Antibody substitutions against an Ancylomarina cofactor biosynthesis protein

Our target is a dinitrogenase iron-molybdenum cofactor biosynthesis domain-containing protein from Ancylomarina: MIAAIPVMSDTNEAQLSSKFARSPYFVLVDKSKKVYRFVKNPFANDEKGVGPKILTLLCQDNGVDAFIAFELGLKLQQLAKAKGLQFIILNENKKQLSDILKLMGID

Our starting antibody Fv, with VH and VL each numbered sequentially, is: VH: EVQLQESGAELVRPGTSVKMSCKAAGYDLSLYYNGWVKQRPGHGLEWIGDIVLGLGVINYNEKFKGKATLTADTSSSTAYMQLSSLTSEDSALYYCARLGFFFGEPDSYWGQGTLVTVSA VL: DIVMTQSPASLSASVGETVTITCRASENYNLKVTWYQQKQGKSPQLLVYNTKNLAEGVPSRFSGSGSGTQFSLKINSLQPEDFGSYYCQHFFNTLRTFGTGTKLEIK

The predicted pose of the binder on its target:
């Protein structure tokens, strides 16, 4: 199980991005192996068609099975549902990446 | 060892509220889904909602919004559910459970159930 | 919301028989399903997670399968301790839905 988390920078103290598909970075977290890595989003500034590109980047190319974010666009939600991807929409903007890493058992 | 201990049976009147507890042992309550499940004869199992304090996330089944209120207190390692405006439809066995966070996680720990009886 | 319908609702079988319980989802989200066993007077116990993975300590006579909207729990060589109720459950985007249940009784 690998989760993708949209973040504003490539450090473990990063703030979560308020946008998923146009986030500058993603953190890919493997909870079972307790490891994570950053991926730069090359599509952050594309004019259209970002949702399918993000799904290819995260799911096909990087094996992502779940998204954790403050928002997920309706079109992307529908595509994720069709692929059986889990997504968790956070109710509050108070969480940093380090808070979520602790929940994954990563110091 | 993971253990969930629920509060005792409740006999209550229609129109009142009841608050039940679920004391968690052997893990950090803030790091897992603490869920609540209703069971009545003939209705099987119904998910009410869950809470993950570490994420600031509380999820409700739409059917139970306005009926159930979920809270948790990490200092006492206890999750709570309050049921409001009780009717005979709320008479049931209520389980608390620690459930898996992601798809494919095998976490499943259940309390013994709290029997609520709503009687006129 | 997804409705999970189990079939049959009740089933009588003899020790040594093979039984199959099915669970049908009202919508196709490429779901992963969980199967629970509940013996009378006891809380539910995990049997199968992620559609086909046996929980720790579950005998190999149990097997889960399925994809899309159709899922099955198979019990080979039924034993006396297998009587009780069986529930499928889907977990999608923080929402959990239990199936309608199947009661397995000894003939």
């Amino acid at each position: 199980m690998i989760a993708a988390i949209p973040v504003m920078s490539d450090t473990n103290e990063a703030q979560l991005s308020s946008k998923f598909a146009r986030s500058p970075y993603f953190v890919l977290v493997d909870k079972s192996k307790k490891v994570y890595r950053f991926v730069k989003n090359p599509f952050a500034n594309d004019e259209k068609g970002v949702g399918p590109k993000i799904l290819t980047l995260l799911c096909q190319d990087n094996g992502v099975d779940a998204f954790i974010a403050f928002e997920l666009g309706l079109k992307l939600q529908q595509l994720a549902k069709a692929k059986g991807l889990q997504f968790i929409i956070l109710n509050e903007n108070k969480k940093q990446l380090s808070d979520i890493l602790k929940l994954m058992g990563i110091d | 060892e993971v253990q969930l201990q629920e509060s005792g049976a409740e006999l209550v009147r229609p129109g009142t509220s009841v608050k039940m507890s679920c004391k968690a042992a052997g893990y950090d309550l803030s790091l897992y889904y603490n869920g609540w499940v209703k069971q009545r004869p003939g209705h099987g199992l119904e998910w009410i909602g869950d809470i993950v304090l570490g994420l600031g996330v509380i999820n409700y089944n739409e059917k139970f919004k306005g009926k159930a209120t979920l809270t948790a207190d990490t200092s006492s390692s206890t999750a709570y559910m309050q049921l409001s405006s009780l009717t005979s439809e709320d008479s049931a066995l209520y389980y608390c459970a620690r459930l898996g966070f992601f798809f494919g996680e095998p976490d499943s720990y259940w309390g013994q159930g709290t029997l609520v009886t709503v009687s006129a | 919301d997804i409705v999970m319908t189990q079939s049959p609702a009740s089933l009588s079988a003899s020790v040594g028989e093979t039984v199959t319980i099915t669970c049908r989802a009202s919508e196709n989200y490429n779901l992963k399903v969980t199967w629970y066993q509940q013996k009378q007077g006891k809380s539910p116990q995990l049997l199968v997670y992620n559609t086909k993975n046996l929980a720790e300590g579950v005998p190999s006579r149990f097997s889960g399968s399925g994809s899309g909207t159709q899922f099955s729990l198979k019990i080979n060589s039924l034993q006396p301790e297998d009587f009780g109720s069986y529930y499928c459950q889907h977990f999608f985007n923080t929402l959990r839905t239990f199936g309608t249940g199947t009661k397995l009784e000894i003939k």

All the structures and binding effects we discuss come from computer prediction, not from experiments at the bench.

Round 1. We begin with VH Y33F and VH V52L. The tyrosine only grazes target I88, and the valine has no lasting contact. The predicted verdict is beneficial, so both substitutions enter the running best. VH F33 now packs against I88, while VH L52 still has no stable partner. Removing a hydroxyl plausibly suits that hydrophobic neighbor, though we cannot separate the two changes.

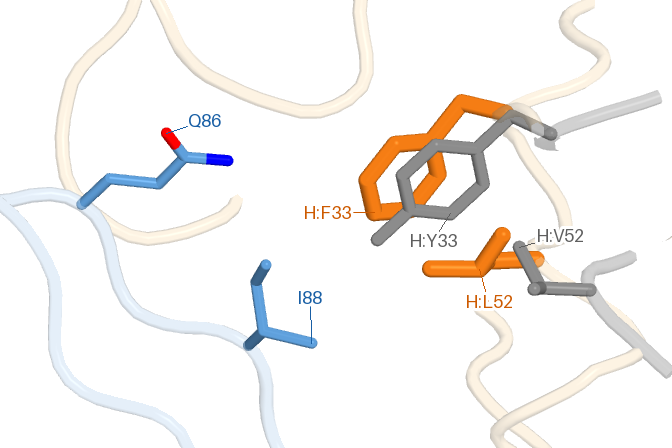
VH Y33F and VH V52L near target Q86 and I88, with old side chains gray, new ones orange and target residues blue. Throughout, dashed lines are the polar contacts of just the one model drawn; only those that persist from model to model count as bonds in the text.

Round 2. Next come VH L55Y, VL Y29M and VL N93K. The leucine rests on target L90 and L103, the tyrosine on K81 and the asparagine on F87, and both VL residues also make backbone hydrogen bonds. Owing to this trio, the modelled complex weakens sharply, and we keep the running best. No reliable pose emerges, so we cannot trace the cause.

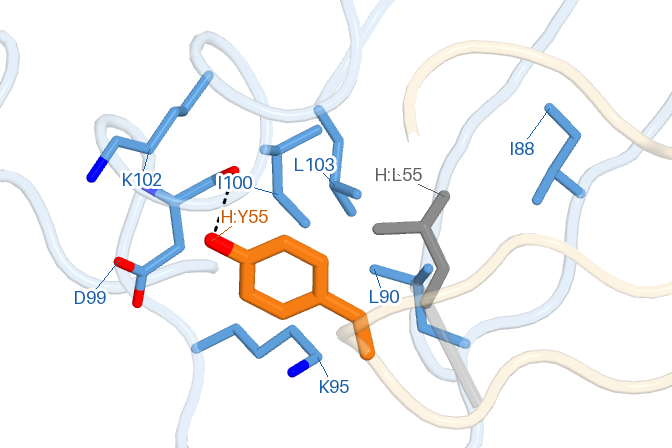
VH L55Y with target I88, L90, I100 and L103.

Round 3. We try VH L31A, VH V57A and VH F103K, where the old side chains lie against target L103, L90 and Q86, respectively. Here the substitutions raise predicted binding, and all three carry forward. Both alanines only brush the target. VH K103 keeps the backbone hydrogen bond to Q86, packs against M1 and hydrogen-bonds to the G84 backbone, while VH L55 gains a backbone bond with N91. Those polar links may explain the shared gain.

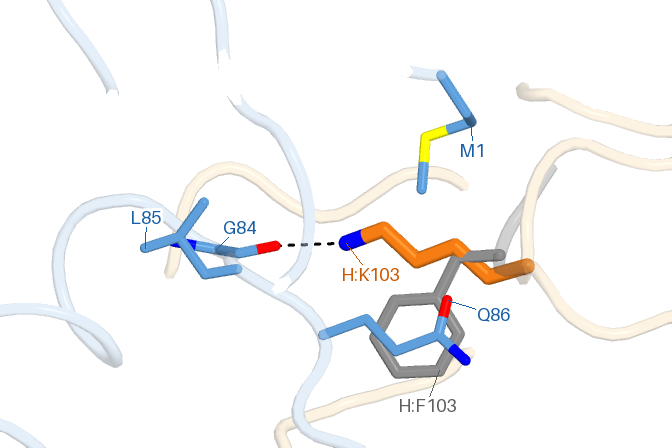
VH F103K with target M1, G84, L85 and Q86.

Round 4. Now consider VH L99G and VH F101M. The leucine has no regular contact, while the phenylalanine touches target K31, I88, L103 and M104. With this pair, the modelled complex seems more tightly bound, and it becomes the running best. The glycine makes no stable contact either. VH M101 keeps its backbone bond to Q86 and its packing on M104, which VH F102 now reaches too. Perhaps slimmer residues let the loop settle.

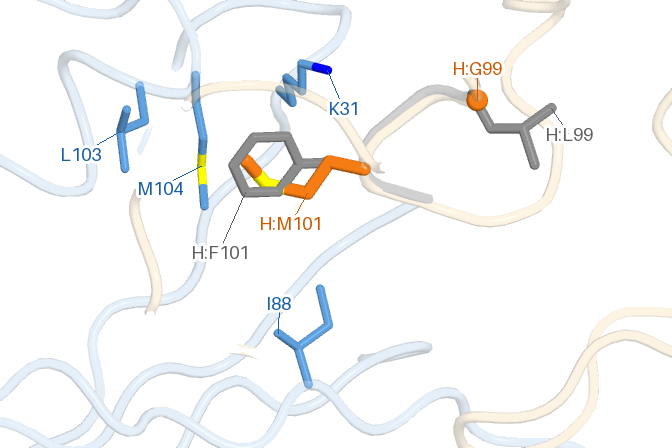
VH F101M and VH L99G with target K31, I88, L103 and M104.

Round 5. We turn to VH G54Y and VL N30V. The glycine skims target E92, K95 and L103, and the asparagine packs against K83 and hydrogen-bonds to its backbone. The computed verdict is detrimental, so neither stays. VH Y54 reaches K95, D99 and L103, but VH L55 loses I100, and the valine cannot replace the asparagine's hydrogen bond. The added ring may disturb neighboring packing.

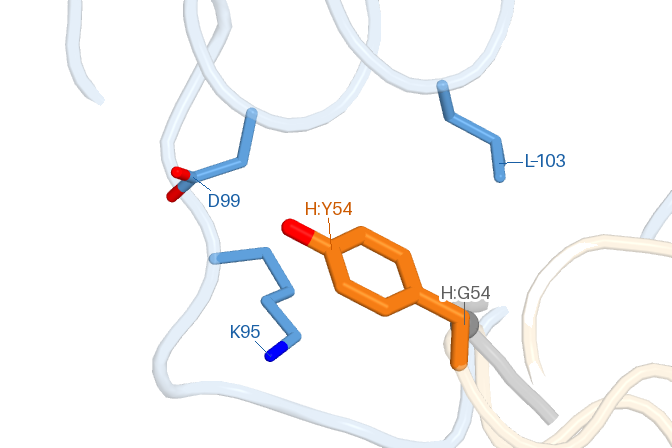
VH G54Y with target K95, D99 and L103.

Round 6. Take VH S30E and VL N53D. The serine just reaches target L103, and the asparagine has no consistent partner. After these substitutions, predicted binding stays much as before, and the running best stands. The glutamate only grazes L103, and the aspartate remains uninvolved. Neither charge forms a salt bridge, which probably explains the indifference.

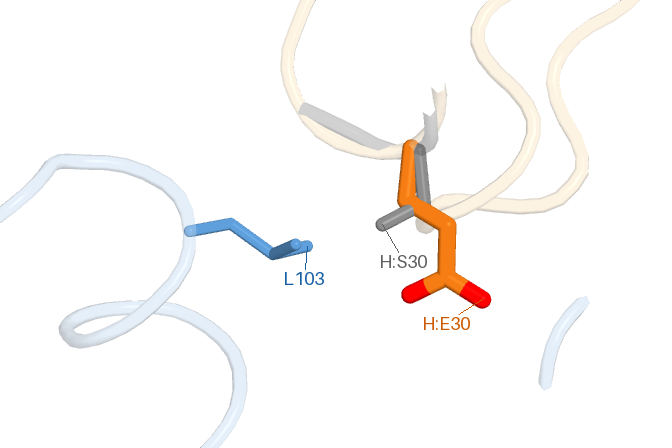
VH S30E beside target L103.

Round 7. This round pairs VH F102P with VL N30S. The phenylalanine nestles among target M1, A3, K31, A66, I68, I88 and M104, while the asparagine holds K83. Here the pair lowers predicted binding drastically and is set aside. There is no dependable pose to inspect, but proline would probably leave that largely hydrophobic pocket unfilled and constrain the loop.

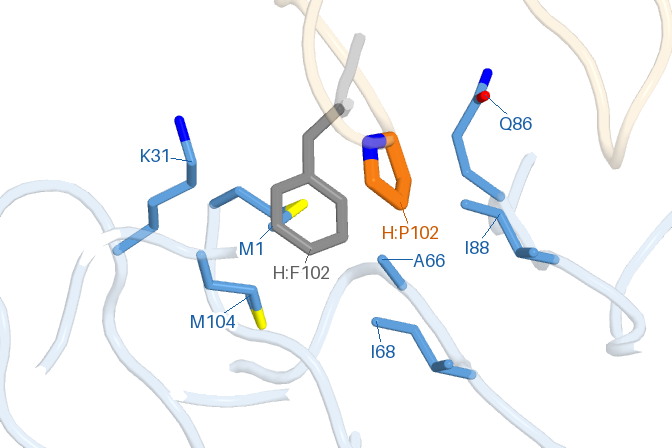
VH F102P with target M1, K31, A66, I68, I88 and M104.

Round 8. We combine VH L29F with VH S30E. The leucine makes no lasting target contact, and the serine lightly touches target L103. With these, the modelled complex seems about as tightly bound, so we keep the running best. The new ring finds no partner, and the glutamate merely skims K95 and L103. VL Y29 and VL N30 lose their hydrogen bonds, suggesting that those bonds alone are not decisive.

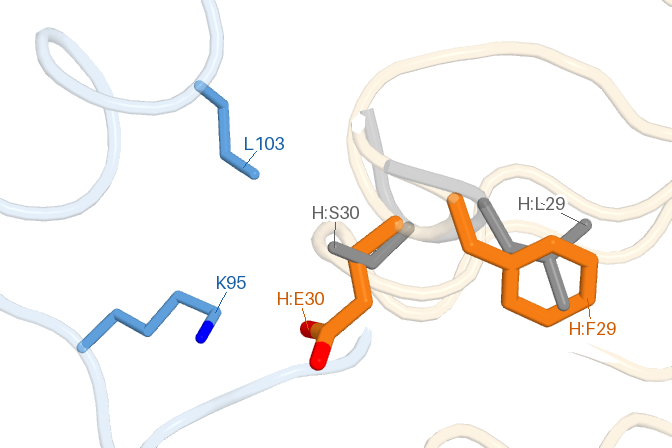
VH S30E and VH L29F near target K95 and L103.

Round 9. Now we make VL Y29W, VL N30S and VL F92I. Both original rings lie against target K81, and the asparagine engages K83. The predicted verdict is detrimental, and none carries forward. The tryptophan keeps K81 and adds A82, but the serine loses the hydrogen bond and the isoleucine trades K81 for G84. Reduced packing along the two lysines may be the cost.

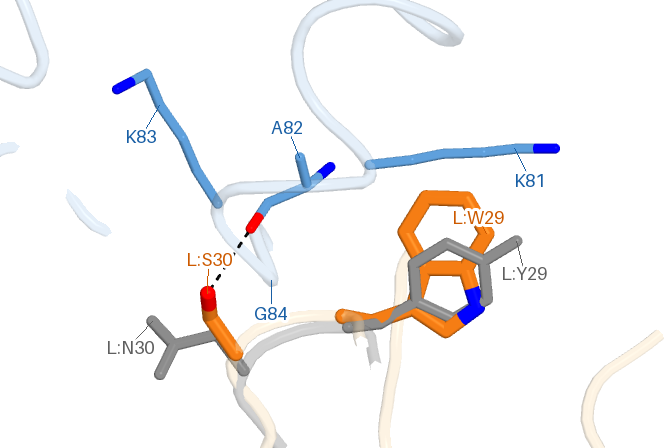
VL Y29W and VL N30S with target K81, A82, K83 and G84.

Round 10. Next are VH L55Y and VH M101A. The leucine contacts target L90, I100 and L103, and the methionine contacts M104. Owing to this pair, the complex is expected to weaken, so the running best stands. The tyrosine gains I68 and I88 but gives up I100, and the alanine loses M104. VH F33 also slips off I88, and VH F102 off A3. The larger ring may crowd its neighbors, though the shortened side chain could matter too.

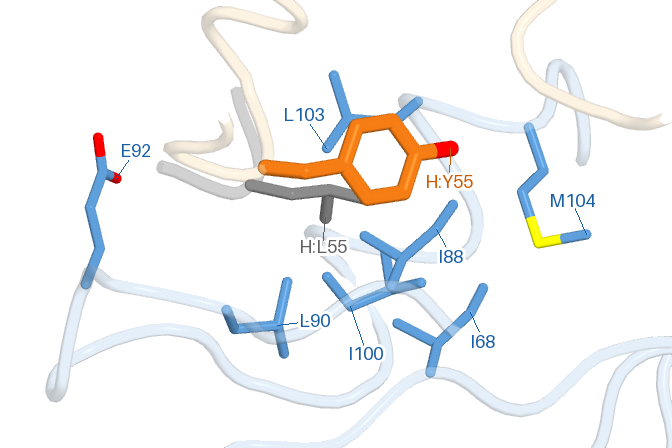
VH L55Y with target I68, I88, L90, I100 and L103.

Round 11. We try VH A57Y and VL Y29E. The alanine brushes target I88, I89 and N91, while the tyrosine packs along K81 and shares a backbone bond with G84. Here the substitutions lower predicted binding steeply, and we drop them. VH Y57 lands on I88, which VH F33 and VH F102 both lose, suggesting crowding. The glutamate hardly reaches K81, so an opposite charge apparently does not replace a ring against that lysine.

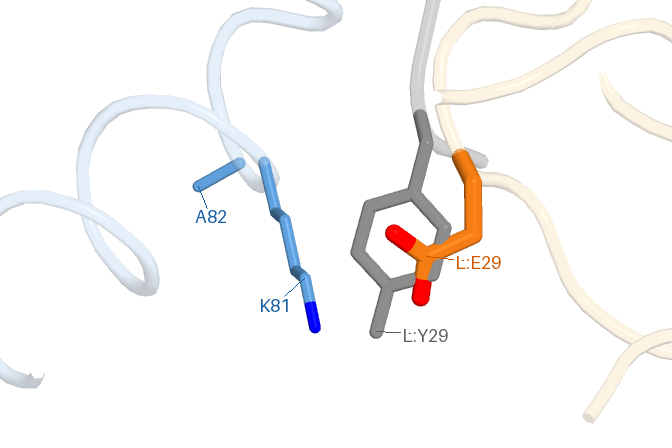
VL Y29E with target K81 and A82.

Round 12. Consider VH F33Y, VH F102S and VL F91R. These phenylalanines rest on target I88, in the hydrophobic pocket and on Q86, respectively. With all three replaced, the modelled complex seems far more loosely bound, and the running best stays. The tyrosine only grazes I88, the serine retains just M1, and the arginine has no stable contact. VH E105 also loses its salt bridge to K31. The emptied pocket is our leading suspect.

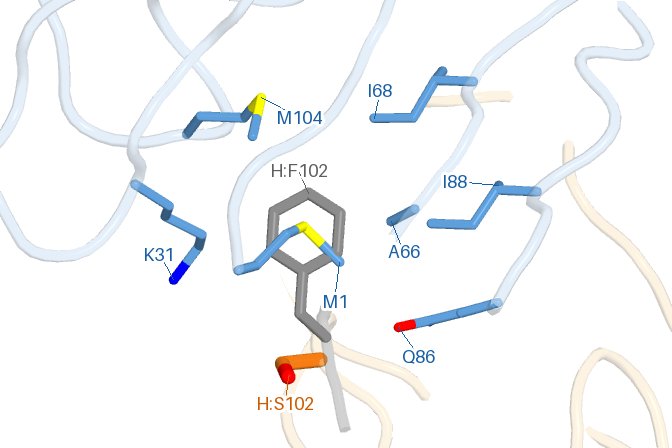
VH F102S with target M1, K31, A66, I68, I88 and M104.

Round 13. We pair VH F102S with VL N93G. The phenylalanine fills the pocket, and the asparagine packs against target F87 and makes backbone bonds with L85 and F87. The computed verdict is strongly detrimental, so neither is kept. The glycine preserves those bonds but loses the packing, and the serine again touches only M1. This repeat points toward the pocket, without isolating it.

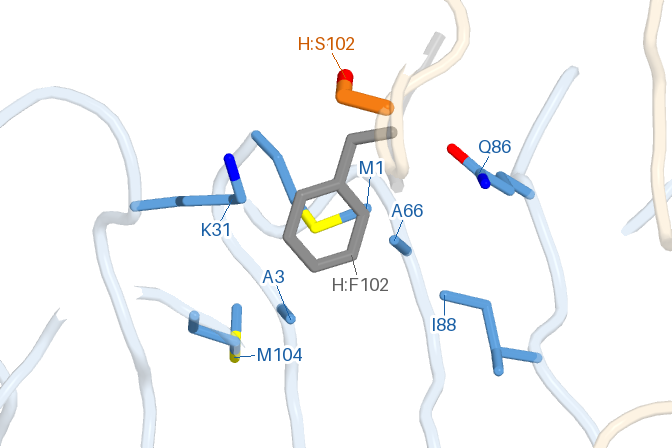
VH F102S with target M1, A3, K31, A66, I88 and M104.

Round 14. Now come VH G54V and VL Y29R. The glycine sits close to target E92, K95 and L103, and the tyrosine lies along K81. Owing to these substitutions, the modelled complex weakens greatly, and we discard them. With no trustworthy pose, we can only guess that valine strains the loop or that arginine repels the nearby lysines.

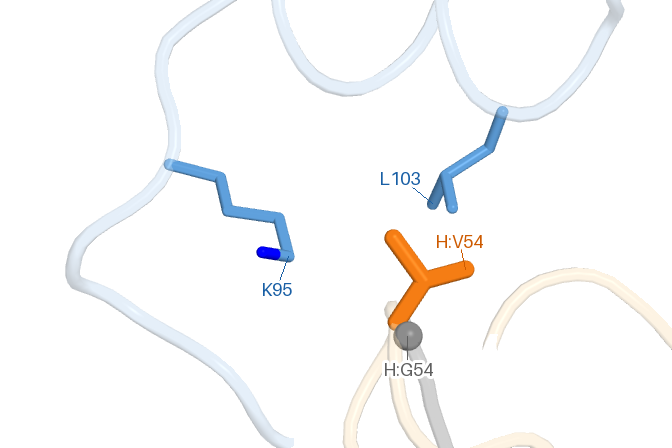
VH G54V with target K95 and L103, with the variant laid onto the earlier design's pose.

Round 15. We make VH D28Y, VH F33P and VH A57L. The aspartate has no regular contact, the phenylalanine packs against target I88, and the alanine skims the same residue. Here the trio lowers predicted binding severely, leaving the running best in place. No convincing pose appears, though proline would remove both a contacting ring and a backbone hydrogen-bond donor.

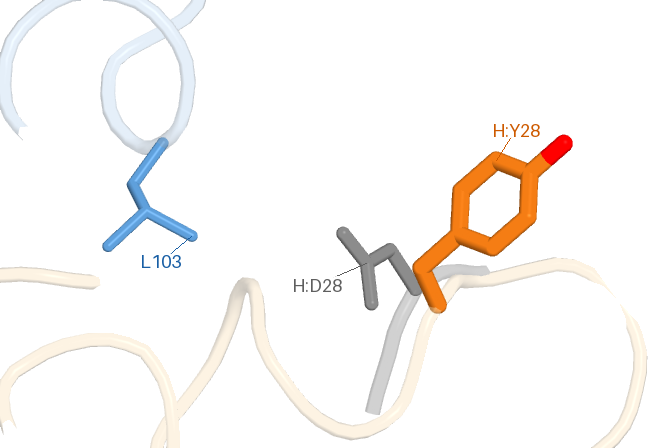
VH D28Y and target L103, with the variant superimposed on the earlier design's pose.

Round 16. We try VH A31R and VH A57P. The first alanine now packs against target L103, and the second brushes I88, I89 and N91. With this pair, the modelled complex seems more loosely bound, and neither is kept. The arginine still rests on L103 without forming a salt bridge. The proline meets I88 as VH F33 loses it, again suggesting competition for space.

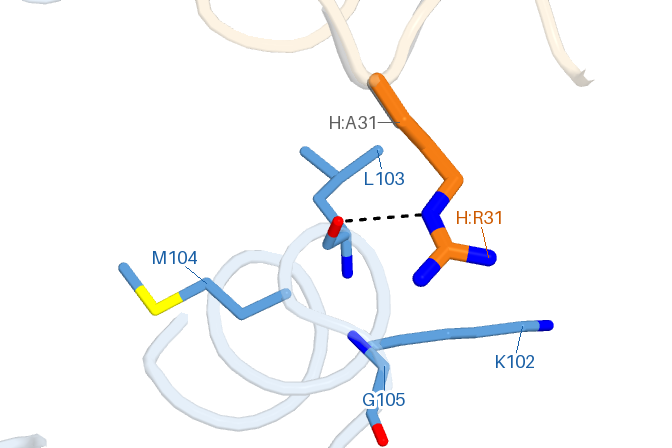
VH A31R with target K102, L103, M104 and G105.

Our overall best is therefore the round 4 design, with a confidently modelled interface and far better predicted binding than the start. It carries L31A, Y33F, V52L, V57A, L99G, F101M and F103K, all in VH: VH: EVQLQESGAELVRPGTSVKMSCKAAGYDLSAYFNGWVKQRPGHGLEWIGDILLGLGAINYNEKFKGKATLTADTSSSTAYMQLSSLTSEDSALYYCARGGMFKGEPDSYWGQGTLVTVSA VL: DIVMTQSPASLSASVGETVTITCRASENYNLKVTWYQQKQGKSPQLLVYNTKNLAEGVPSRFSGSGSGTQFSLKINSLQPEDFGSYYCQHFFNTLRTFGTGTKLEIK

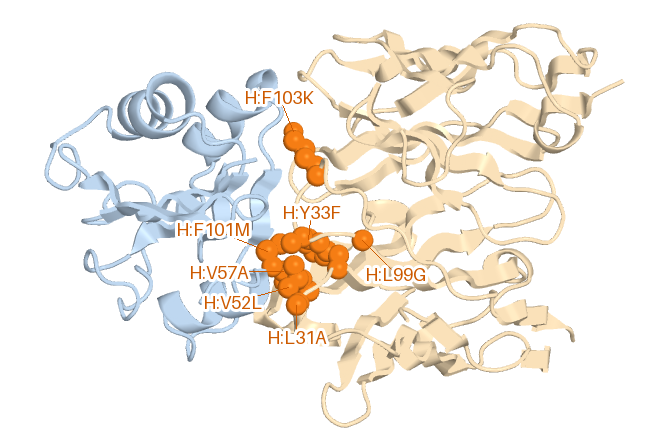
The whole final complex, with the target pale blue, the binder pale orange and side chains that differ from the start as orange spheres.

So what does this target want? Remembering that the substitutions came in groups, the predictions favor a large hydrophobic ring, VH F102, in the pocket around target A3, A66, I68 and I88. Around it, they favor VH F33 on I88, VH L55 on L90, I100 and L103, and a flexible VH M101 on M104. Polar anchors come from VH K103 at the G84 backbone and VH E105 at K31. The aromatic VL Y29 and VL F92 lie along target K81, VL N30 holds K83, and VL N93 pairs with the backbone of L85 and F87.

The predictions also favor keeping VH G54, VH A31 and VH A57 small. They argue against shrinking VH F102, crowding target I88, placing proline at these contacts, or trading VL Y29 for a charge.